# Nanobody edits against a Streptomyces thioredoxin domain-containing protein

Target sequence: MDPGAREKAPALAGEDLDGRAVSLAGFHGQVVVLNVWGSWCAPCRAEADDLERLSRQTRGEGVRFLGINTRDRDRAAAQSFVRAHEVSFPSLHDPDGELLLRFPPAALNPQAIPSTLVIDRRGRIAVSIGGAVTAGQLRPLLDRVVEEGEG

Starting nanobody: QVQLQESGGGLVQAGGSLRLSCAASGNTSNIIVMGWYRQAPGKERELVASIIDKGPTNYADSVKGRFTISRDNAKNTVYLQMNSLKPEDTAVYYCAALSMGFYINFSTLNFKYRYWGQGTQVTVSS

Co-folded model of the target and the binder:
């Protein structure tokens, strides 16, 4: 393991889809799964139910999910997606993709939507995943980060 | 900082079986993907099988149903059970590993492996 090689996640803060203040810093001390998605994104629809199931299964393990809704000019489309898939975790609204640009290019490709990142308890990027992901693919990686404790 | 050592290669008749092993040593706690690649003379290195932690697995179409990848995380060892071997399976087989902290793309399953073994020769005679 090389925790010193992990890059710090950028400051991520803003409003969720309902206009409430949300920040990555607000989850300090927990493992965070960041999911970059858009309502226009078919592979995002394909993974949504798996991510919601995993979110519910891991909530008691010190894990929180936070979405980054990108390139949805109208919040209504993003809200319809959330209702359709019964997504229980908040999403930062990022219609212009500005939050994505805060990531180092090695950590996130803004053109690879969806993307999923696992942020360790110290706020560092432990895993960065491009493309749609299943619960079976994500859970083992998430478990490894959860088991690290402070890393 | 991770070293990979393959073993189990050799000469075998067509229809036979071999089991390859790859032991990881060094700073192994962050290894999340292990895989097997092969390279026949004059050909590019190609994926044979990969495994994320203790599953899920992925296989090249040419080996599905004949080869099985497995991993023993306690021993930091990955195995490739190769059954019903064919002459076209003749190649140098390489073990590869990827640690946390690096980018992964599950859509293509083309992982950018950081660590590679020295390779082990598998020769399948008719």
């Amino acid at each position: 393991m090389d925790p010193g090689a992990r890059e710090k996640a950028p400051a991520l803060a803003g409003e969720d889809l309902d206009g409430r203040a949300v920040s990555l810093a607000g989850f300090h001390g927990q493992v965070v799964v960041l999911n970059v998605w858009g309502s226009w994104c078919a592979p995002c629809r394909a993974e949504a139910d798996d991510l919601e199931r995993l979110s519910r299964q891991t909530r008691g393990e010190g894990v929180r999910f936070l979405g980054i809704n990108t390139r949805d000019r109208d919040r209504a489309a993003a809200q319809s997606f959330v209702r359709a898939h019964e997504v229980s975790f908040p999403s930062l609204h990022d219609p212009d993709g500005e939050l994505l640009l805060r990531f180092p290019p090695a950590a996130l490709n803004p053109q690879a939507i969806p993307s999923t990142l696992v942020i360790d308890r110290r706020g560092r990027i432990a895993v960065s995943i491009g493309g749609a992901v299943t619960a079976g693919q994500l859970r083992p990686l998430l478990d490894r980060v959860v088991e690290e404790g402070e890393g | 900082q991770v070293q990979l050592q393959e073993s189990g290669g050799g000469l075998v008749q067509a229809g036979g079986s071999l089991r390859l092993s790859c032991a990881a040593s060094g700073n192994t706690s962050n290894i999340i993907v292990m895989g097997w690649y092969r390279q026949a003379p004059g050909k590019e290195r190609e994926l044979v099988a990969s495994i994320i932690d203790k599953g899920p697995t992925n296989y090249a179409d040419s080996v599905k149903g004949r080869f099985t990848i497995s991993r023993d995380n306690a021993k930091n060892t990955v195995y490739l059970q190769m059954n019903s071997l064919k002459p076209e399976d003749t190649a140098v087989y390489y073990c590869a590993a990827l640690s946390m902290g690096f980018y992964i793309n599950f859509s293509t399953l083309n992982f950018k492996y950081r660590y590679w073994g020295q390779g082990t020769q598998v020769t399948v005679s008719s």

The site on the target comprised a strand (A126 to G130), the following loop (G131 to V133), a helix (G136 to E148), helical A106 and A107, and the N-terminal residues M1, D2 and R6. Numbering is sequential along each chain and follows no antibody scheme.

All structures and effects here came from computation, and none was measured experimentally. Each candidate was made from the best design so far, called the reference, and compared with it. The first reference was the starting nanobody, which could not be placed reliably on the target.

## Y103F+F106Y

The CDR3 edits Y103F+F106Y scored level with the reference and were not kept. They removed a hydroxyl from one aromatic ring and added one to another. The binder's placement stayed uncertain, so there were no dependable contacts to compare.

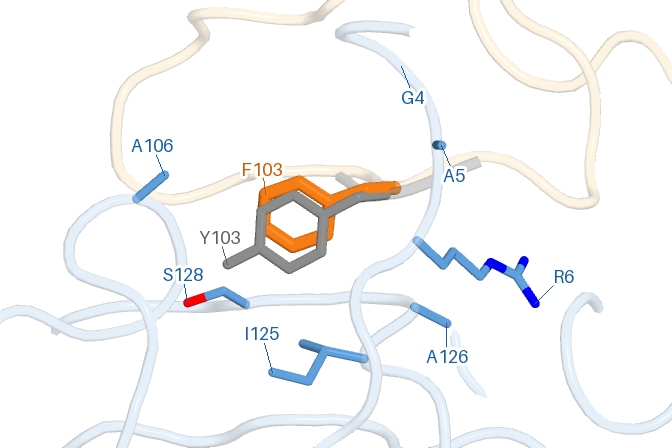
Y103F near target A106, A126 and S128, with the old binder laid onto the new pose (old side chain gray, new one orange, target residues blue). Each close-up shows one of several predicted models, with close polar atoms joined by dashes; a bond that most other predictions lack is treated as absent in the text.

## N27D+F106S

N27D+F106S underperformed in silico and was dropped. It put a negative charge in CDR1 and replaced a CDR3 ring with a small polar group. Losing hydrophobic surface may have hurt, but neither edit was isolated and neither design had a trustworthy pose.

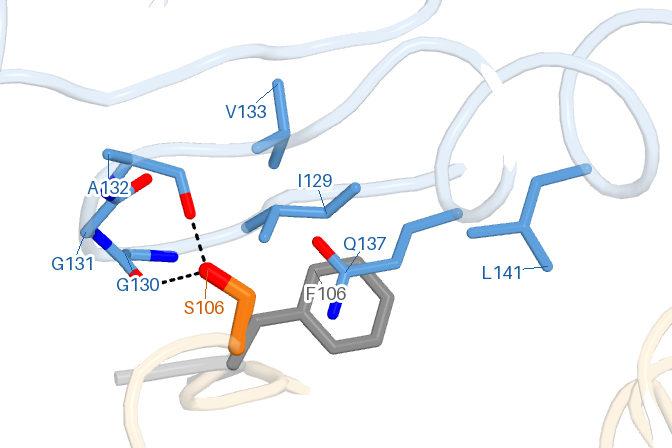
F106S with target I129, V133, Q137 and L141.

## N30S+S107D

With N30S+S107D the prediction was essentially unchanged, and the reference stayed. A shorter polar residue in CDR1 and a new carboxylate in CDR3 left the binding mode unresolved.

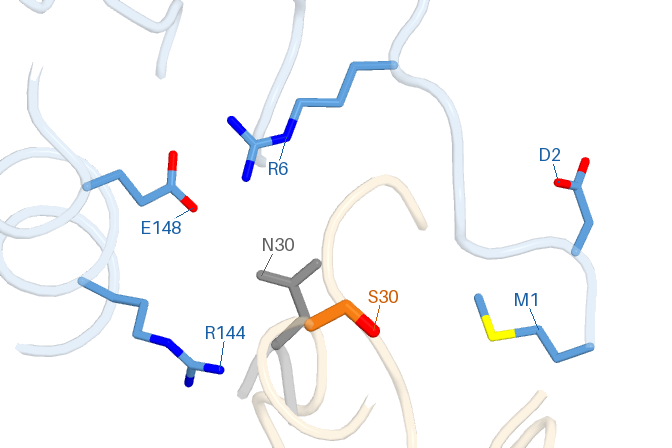
N30S with target M1, R6 and R144.

## N30S+F106Y

The candidate carrying N30S+F106Y came out behind in the prediction and was set aside. Each edit had already appeared in a neutral pair, and no reliable contacts were available to explain why this combination did worse.

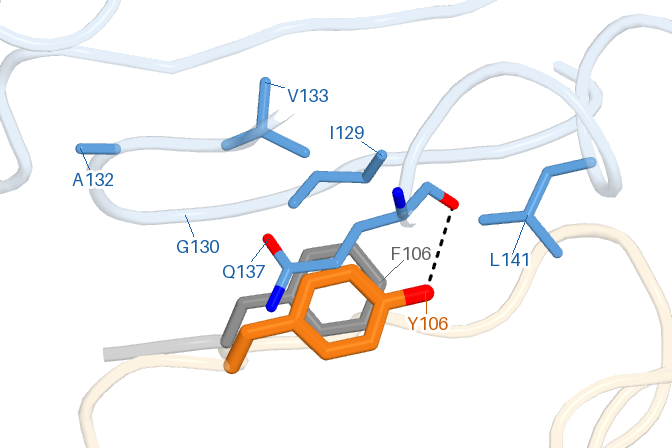
F106Y with target I129, V133, Q137 and L141.

## D53Y+P56Q

In CDR2, D53Y+P56Q was computed to be neutral and was not adopted. Exchanging an acid for an aromatic ring and a rigid proline for a flexible amide still did not settle the binder on the target.

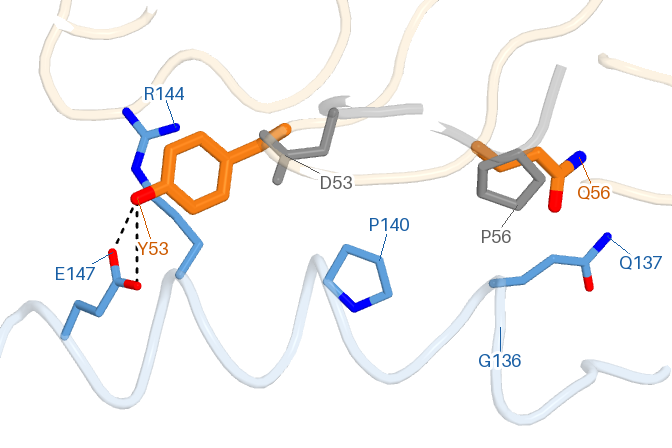
D53Y+P56Q with target Q137, P140 and R144.

## N30S

N30S alone scored on a par with the reference and was not kept; the pose remained uncertain. This suggested that F106Y was the liability in N30S+F106Y, although that tyrosine had shown no net cost alongside Y103F.

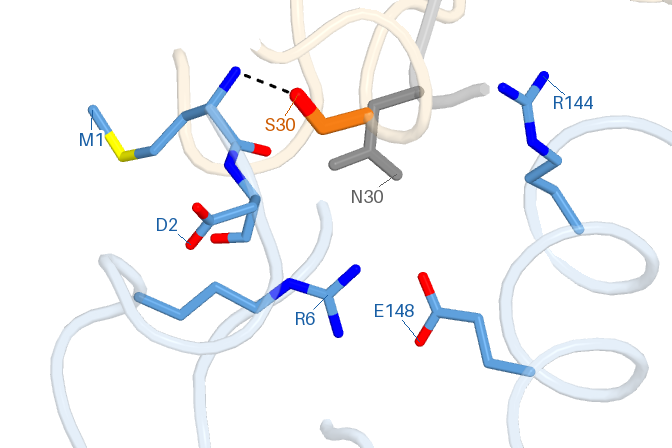
N30S with target M1, D2, R6 and E148.

## Y103L

Y103L was expected to enhance affinity and became the reference. The binder now had a well-defined pose, with its L103 lying against target strand residues S128 and I129. Leucine may have fitted beside the strand more easily than the larger rings of tyrosine or phenylalanine.

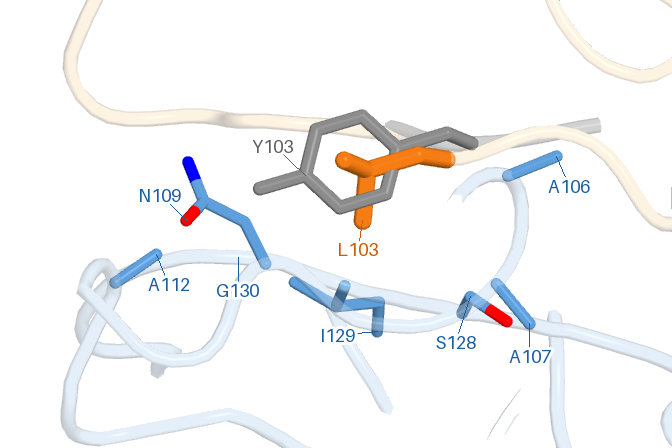
Y103L with target A106, A107, S128 and I129.

## L103I+S107D

L103I+S107D made no appreciable difference in silico, so the Y103L design stayed. Isoleucine kept the contact with target S128 but traded I129 for A106, A107 and L108. Binder D107 hydrogen-bonded to the backbone of target A132, where serine had made no lasting contact, and binder N105 gained a bond to the target G130 backbone. The added contacts brought no predicted benefit, perhaps because polar groups must shed water to form such bonds.

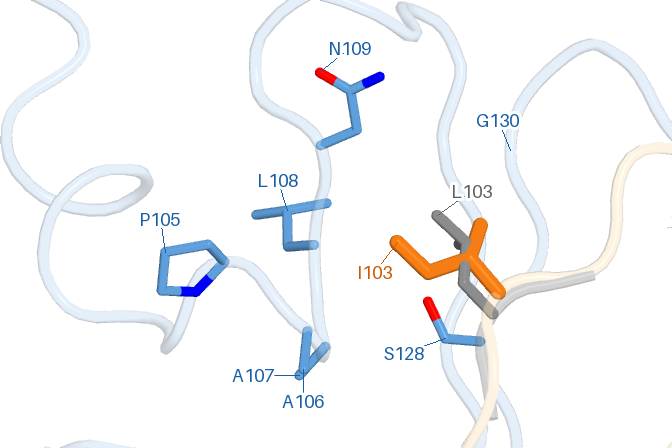
L103I with target A106, A107, L108 and S128.

## I32F

The CDR1 edit I32F was computed to be unfavorable and was discarded. Isoleucine had rested against L141 and R144 on the target helix, and with phenylalanine the binder could no longer be placed reliably. The ring was probably too bulky for that spot.

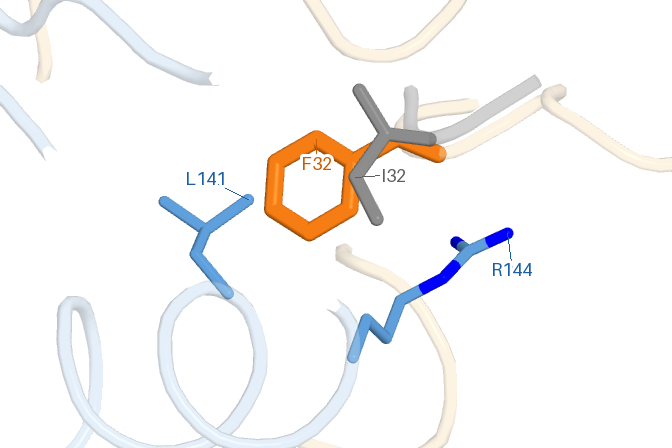
I32F with target L141 and R144.

## N30R+L103S

N30R+L103S scored below the reference and was dropped. Binder N30 had only grazed target R6 and R144, while L103 had covered part of the target strand; after the edits the pose was undefined. Repulsion between arginines and the loss of packing with serine were both plausible causes.

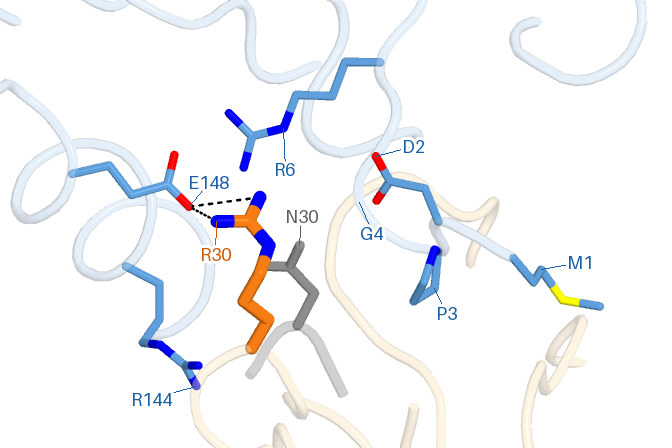
N30R with target D2, R6, R144 and E148.

## N30D+G101W

N30D+G101W was expected to reduce affinity and was not kept. The pose again became uncertain. Binder G101 had shared a backbone hydrogen bond with target A126, a close approach that tryptophan could obstruct. An aspartate near target R6 and R144 seemed the less likely problem, but it was not tested alone.

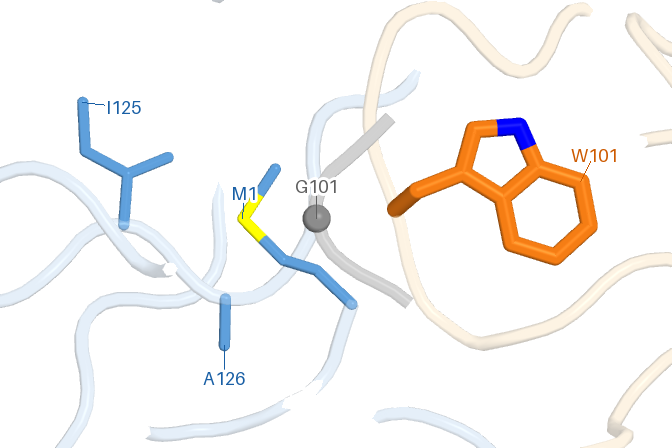
G101W with target M1, I125 and A126.

## F102Y+L103H

F102Y+L103H came out far ahead in the prediction and was carried forward. Binder F102 had merely brushed target S128, whereas Y102 lay against M1, E7, A106, A107 and I125 and hydrogen-bonded to the E7 and I125 backbones. Binder H103 gave up leucine's packing on the strand for target A106, A107 and L108. It also bonded to the backbones of target P105 and A106, and through its own backbone to S128.

Elsewhere, binder G101 moved its backbone bond from target A126 to S128. Binder D53 and M100 gained packing on target P140 and V145, respectively, while binder I52 left L141. Rings that can both pack and hydrogen-bond appeared to suit this exposed target backbone, though the credit belonged to the pair.

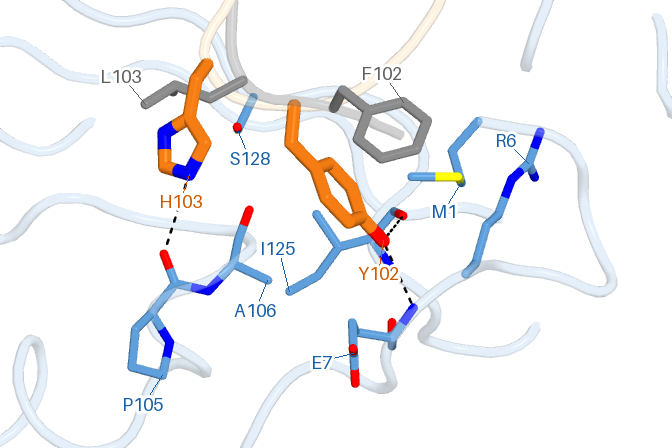
F102Y+L103H with target M1, E7, P105, A106, I125 and S128.

## V33I+M100L

V33I+M100L outperformed the reference in silico and replaced it. Binder position 33 had no persistent target contact before or after. L100 kept the backbone bond to target M1 and the packing on R144, exchanging V127 and V145 for L141.

Binder G101 regained its bond to target A126, and Y102 reached S128. Binder D53 lost target P140, and H103 lost L108 and a bond to S128. These mixed changes gave no clear explanation; a less flexible leucine or better packing within the nanobody might have contributed.

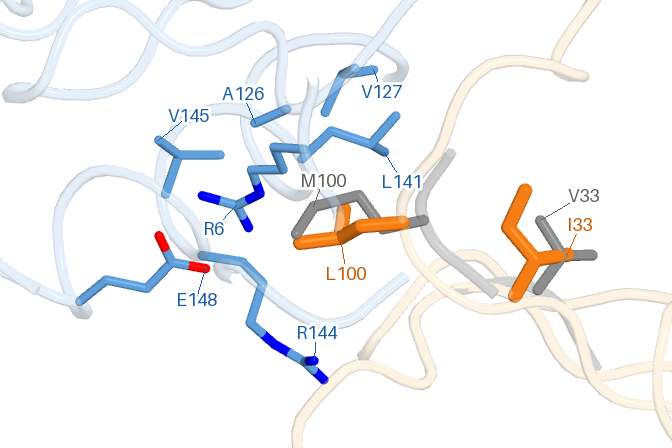
V33I+M100L with target V127, L141, R144 and V145.

## K54G+S99P

K54G+S99P scored above the reference and was adopted. Binder G54 just reached target P140, where lysine had held no stable contact, and P99 touched target M1 as lightly as serine had. Binder P56 gained packing on target Q137, and H103 gained packing and a hydrogen bond with S128. Binder I32 lost target P140, L100 lost L141, and G101 lost its bond to S128.

With so little direct contact, the edits may have acted through loop shape, since glycine permits unusual turns and proline restricts the backbone.

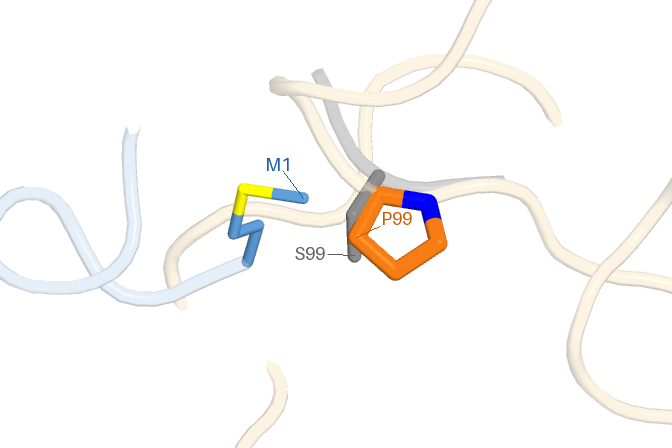
S99P with target M1.

## I32V+Y102F

The prediction for I32V+Y102F roughly matched the reference, which was retained. Valine still met target L141 and R144, and phenylalanine lay on target M1 as tyrosine had. The hydroxyl of binder Y102, whose earlier hydrogen bonds were absent from this reference, seemed dispensable by this stage.

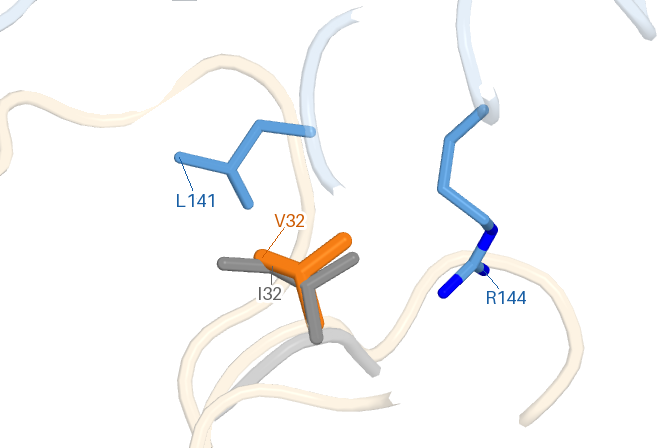
I32V with target L141 and R144.

## I32F+S107D

I32F+S107D fell far behind in the prediction and was rejected. Binder F32 kept target L141 but exchanged R144 for P140, while position 107 only skimmed the target around G131 in both designs. Binder P56 lost target Q137, and H103 lost its packing and bond with S128.

New contacts from binder G101 to target S128 and from Y102 to E7 and A106 did not compensate. The ring was the likelier cause, because I32F had been unfavorable alone and S107D had appeared in neutral pairs.

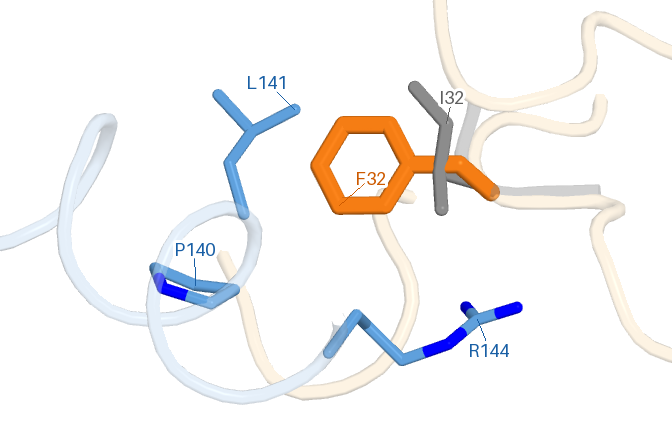
I32F with target P140, L141 and R144.

## P56F+P99L

P56F+P99L was expected to reduce affinity sharply and was dropped. Binder F56 still lay on target Q137, but L99 lost the light contact with M1, and the pose shifted. Binder N30 lost its bond to the target M1 backbone, I32 left L141, and I52 left P140. In exchange, binder D53 and L100 packed against target R144, with L100 also reaching E148. One or both prolines may have been holding the loops in a suitable shape.

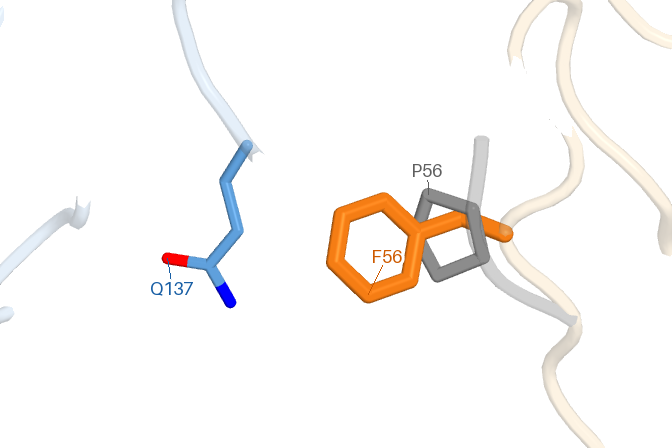
P56F with target Q137, the old binder laid onto the new pose.

## L100M+N105R

L100M+N105R was computed to be strongly unfavorable and was not kept. Methionine packed against target A126, V127, R144 and V145 but lacked leucine's backbone bond to M1. Arginine lay against target G130, which asparagine had scarcely reached. Binder P56, Y102 and H103 lost their packing on target Q137, M1 and S128, respectively.

Earlier references had carried M100 with the M1 bond intact, so crowding by arginine was a reasonable suspicion, though an untested one.

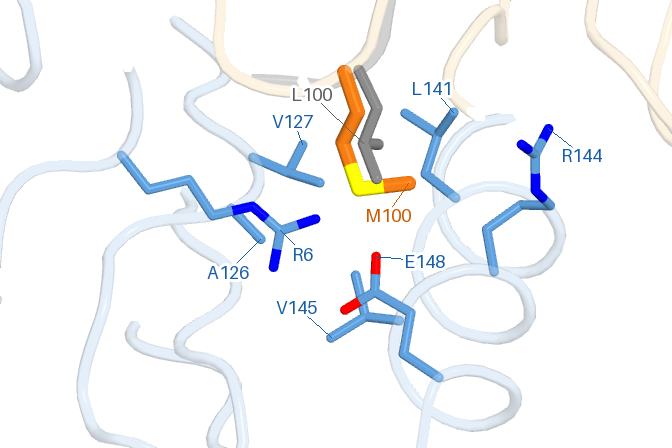
L100M with target A126, V127, R144 and V145.

## The resulting design and what the target favored

The best design was the reference established by K54G+S99P. It carried V33I+K54G+S99P+M100L+F102Y+Y103H, scored far above the starting nanobody and had a confidently predicted interface.

Final sequence: QVQLQESGGGLVQAGGSLRLSCAASGNTSNIIIMGWYRQAPGKERELVASIIDGGPTNYADSVKGRFTISRDNAKNTVYLQMNSLKPEDTAVYYCAALPLGYHINFSTLNFKYRYWGQGTQVTVSS

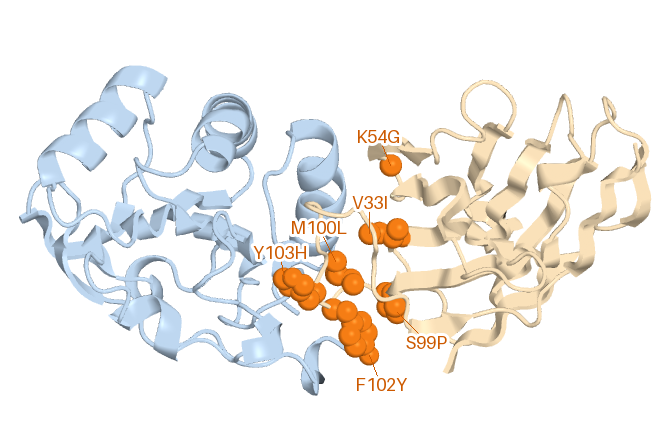
The whole final complex, with the target pale blue, the binder pale orange and side chains that differ from the start as orange spheres.

The predictions favored a CDR3 that paired its backbone with the target strand: binder G101 with A126, I104 with S128 and G130, and F106 with G130. Binder F106 also covered target I129, V133, Q137 and L141. Position 103 suited a medium-sized side chain, with histidine offering both packing and a hydrogen bond at target S128. Target M1 was held by bonds from binder N30 and the L100 backbone, and by an aromatic ring at 102, either tyrosine or phenylalanine.

At the target helix, the models favored a compact branched residue at binder 32, isoleucine or valine, against L141 and R144. Target R144 also formed a salt bridge with binder D53 and bonds with the S29 and I31 backbones. Binder I52 and P56 lay against target Q137, with I52 also on P140.

The predictions argued most directly against phenylalanine at binder 32. From paired edits only, they also disfavored tryptophan at 101, serine at 103, serine or tyrosine at 106, arginine at 30 or 105, and replacing the prolines at 56 and 99. Extra contacts were not enough in themselves: the models preferred side chains that let the binder engage the strand, helix and N-terminus together.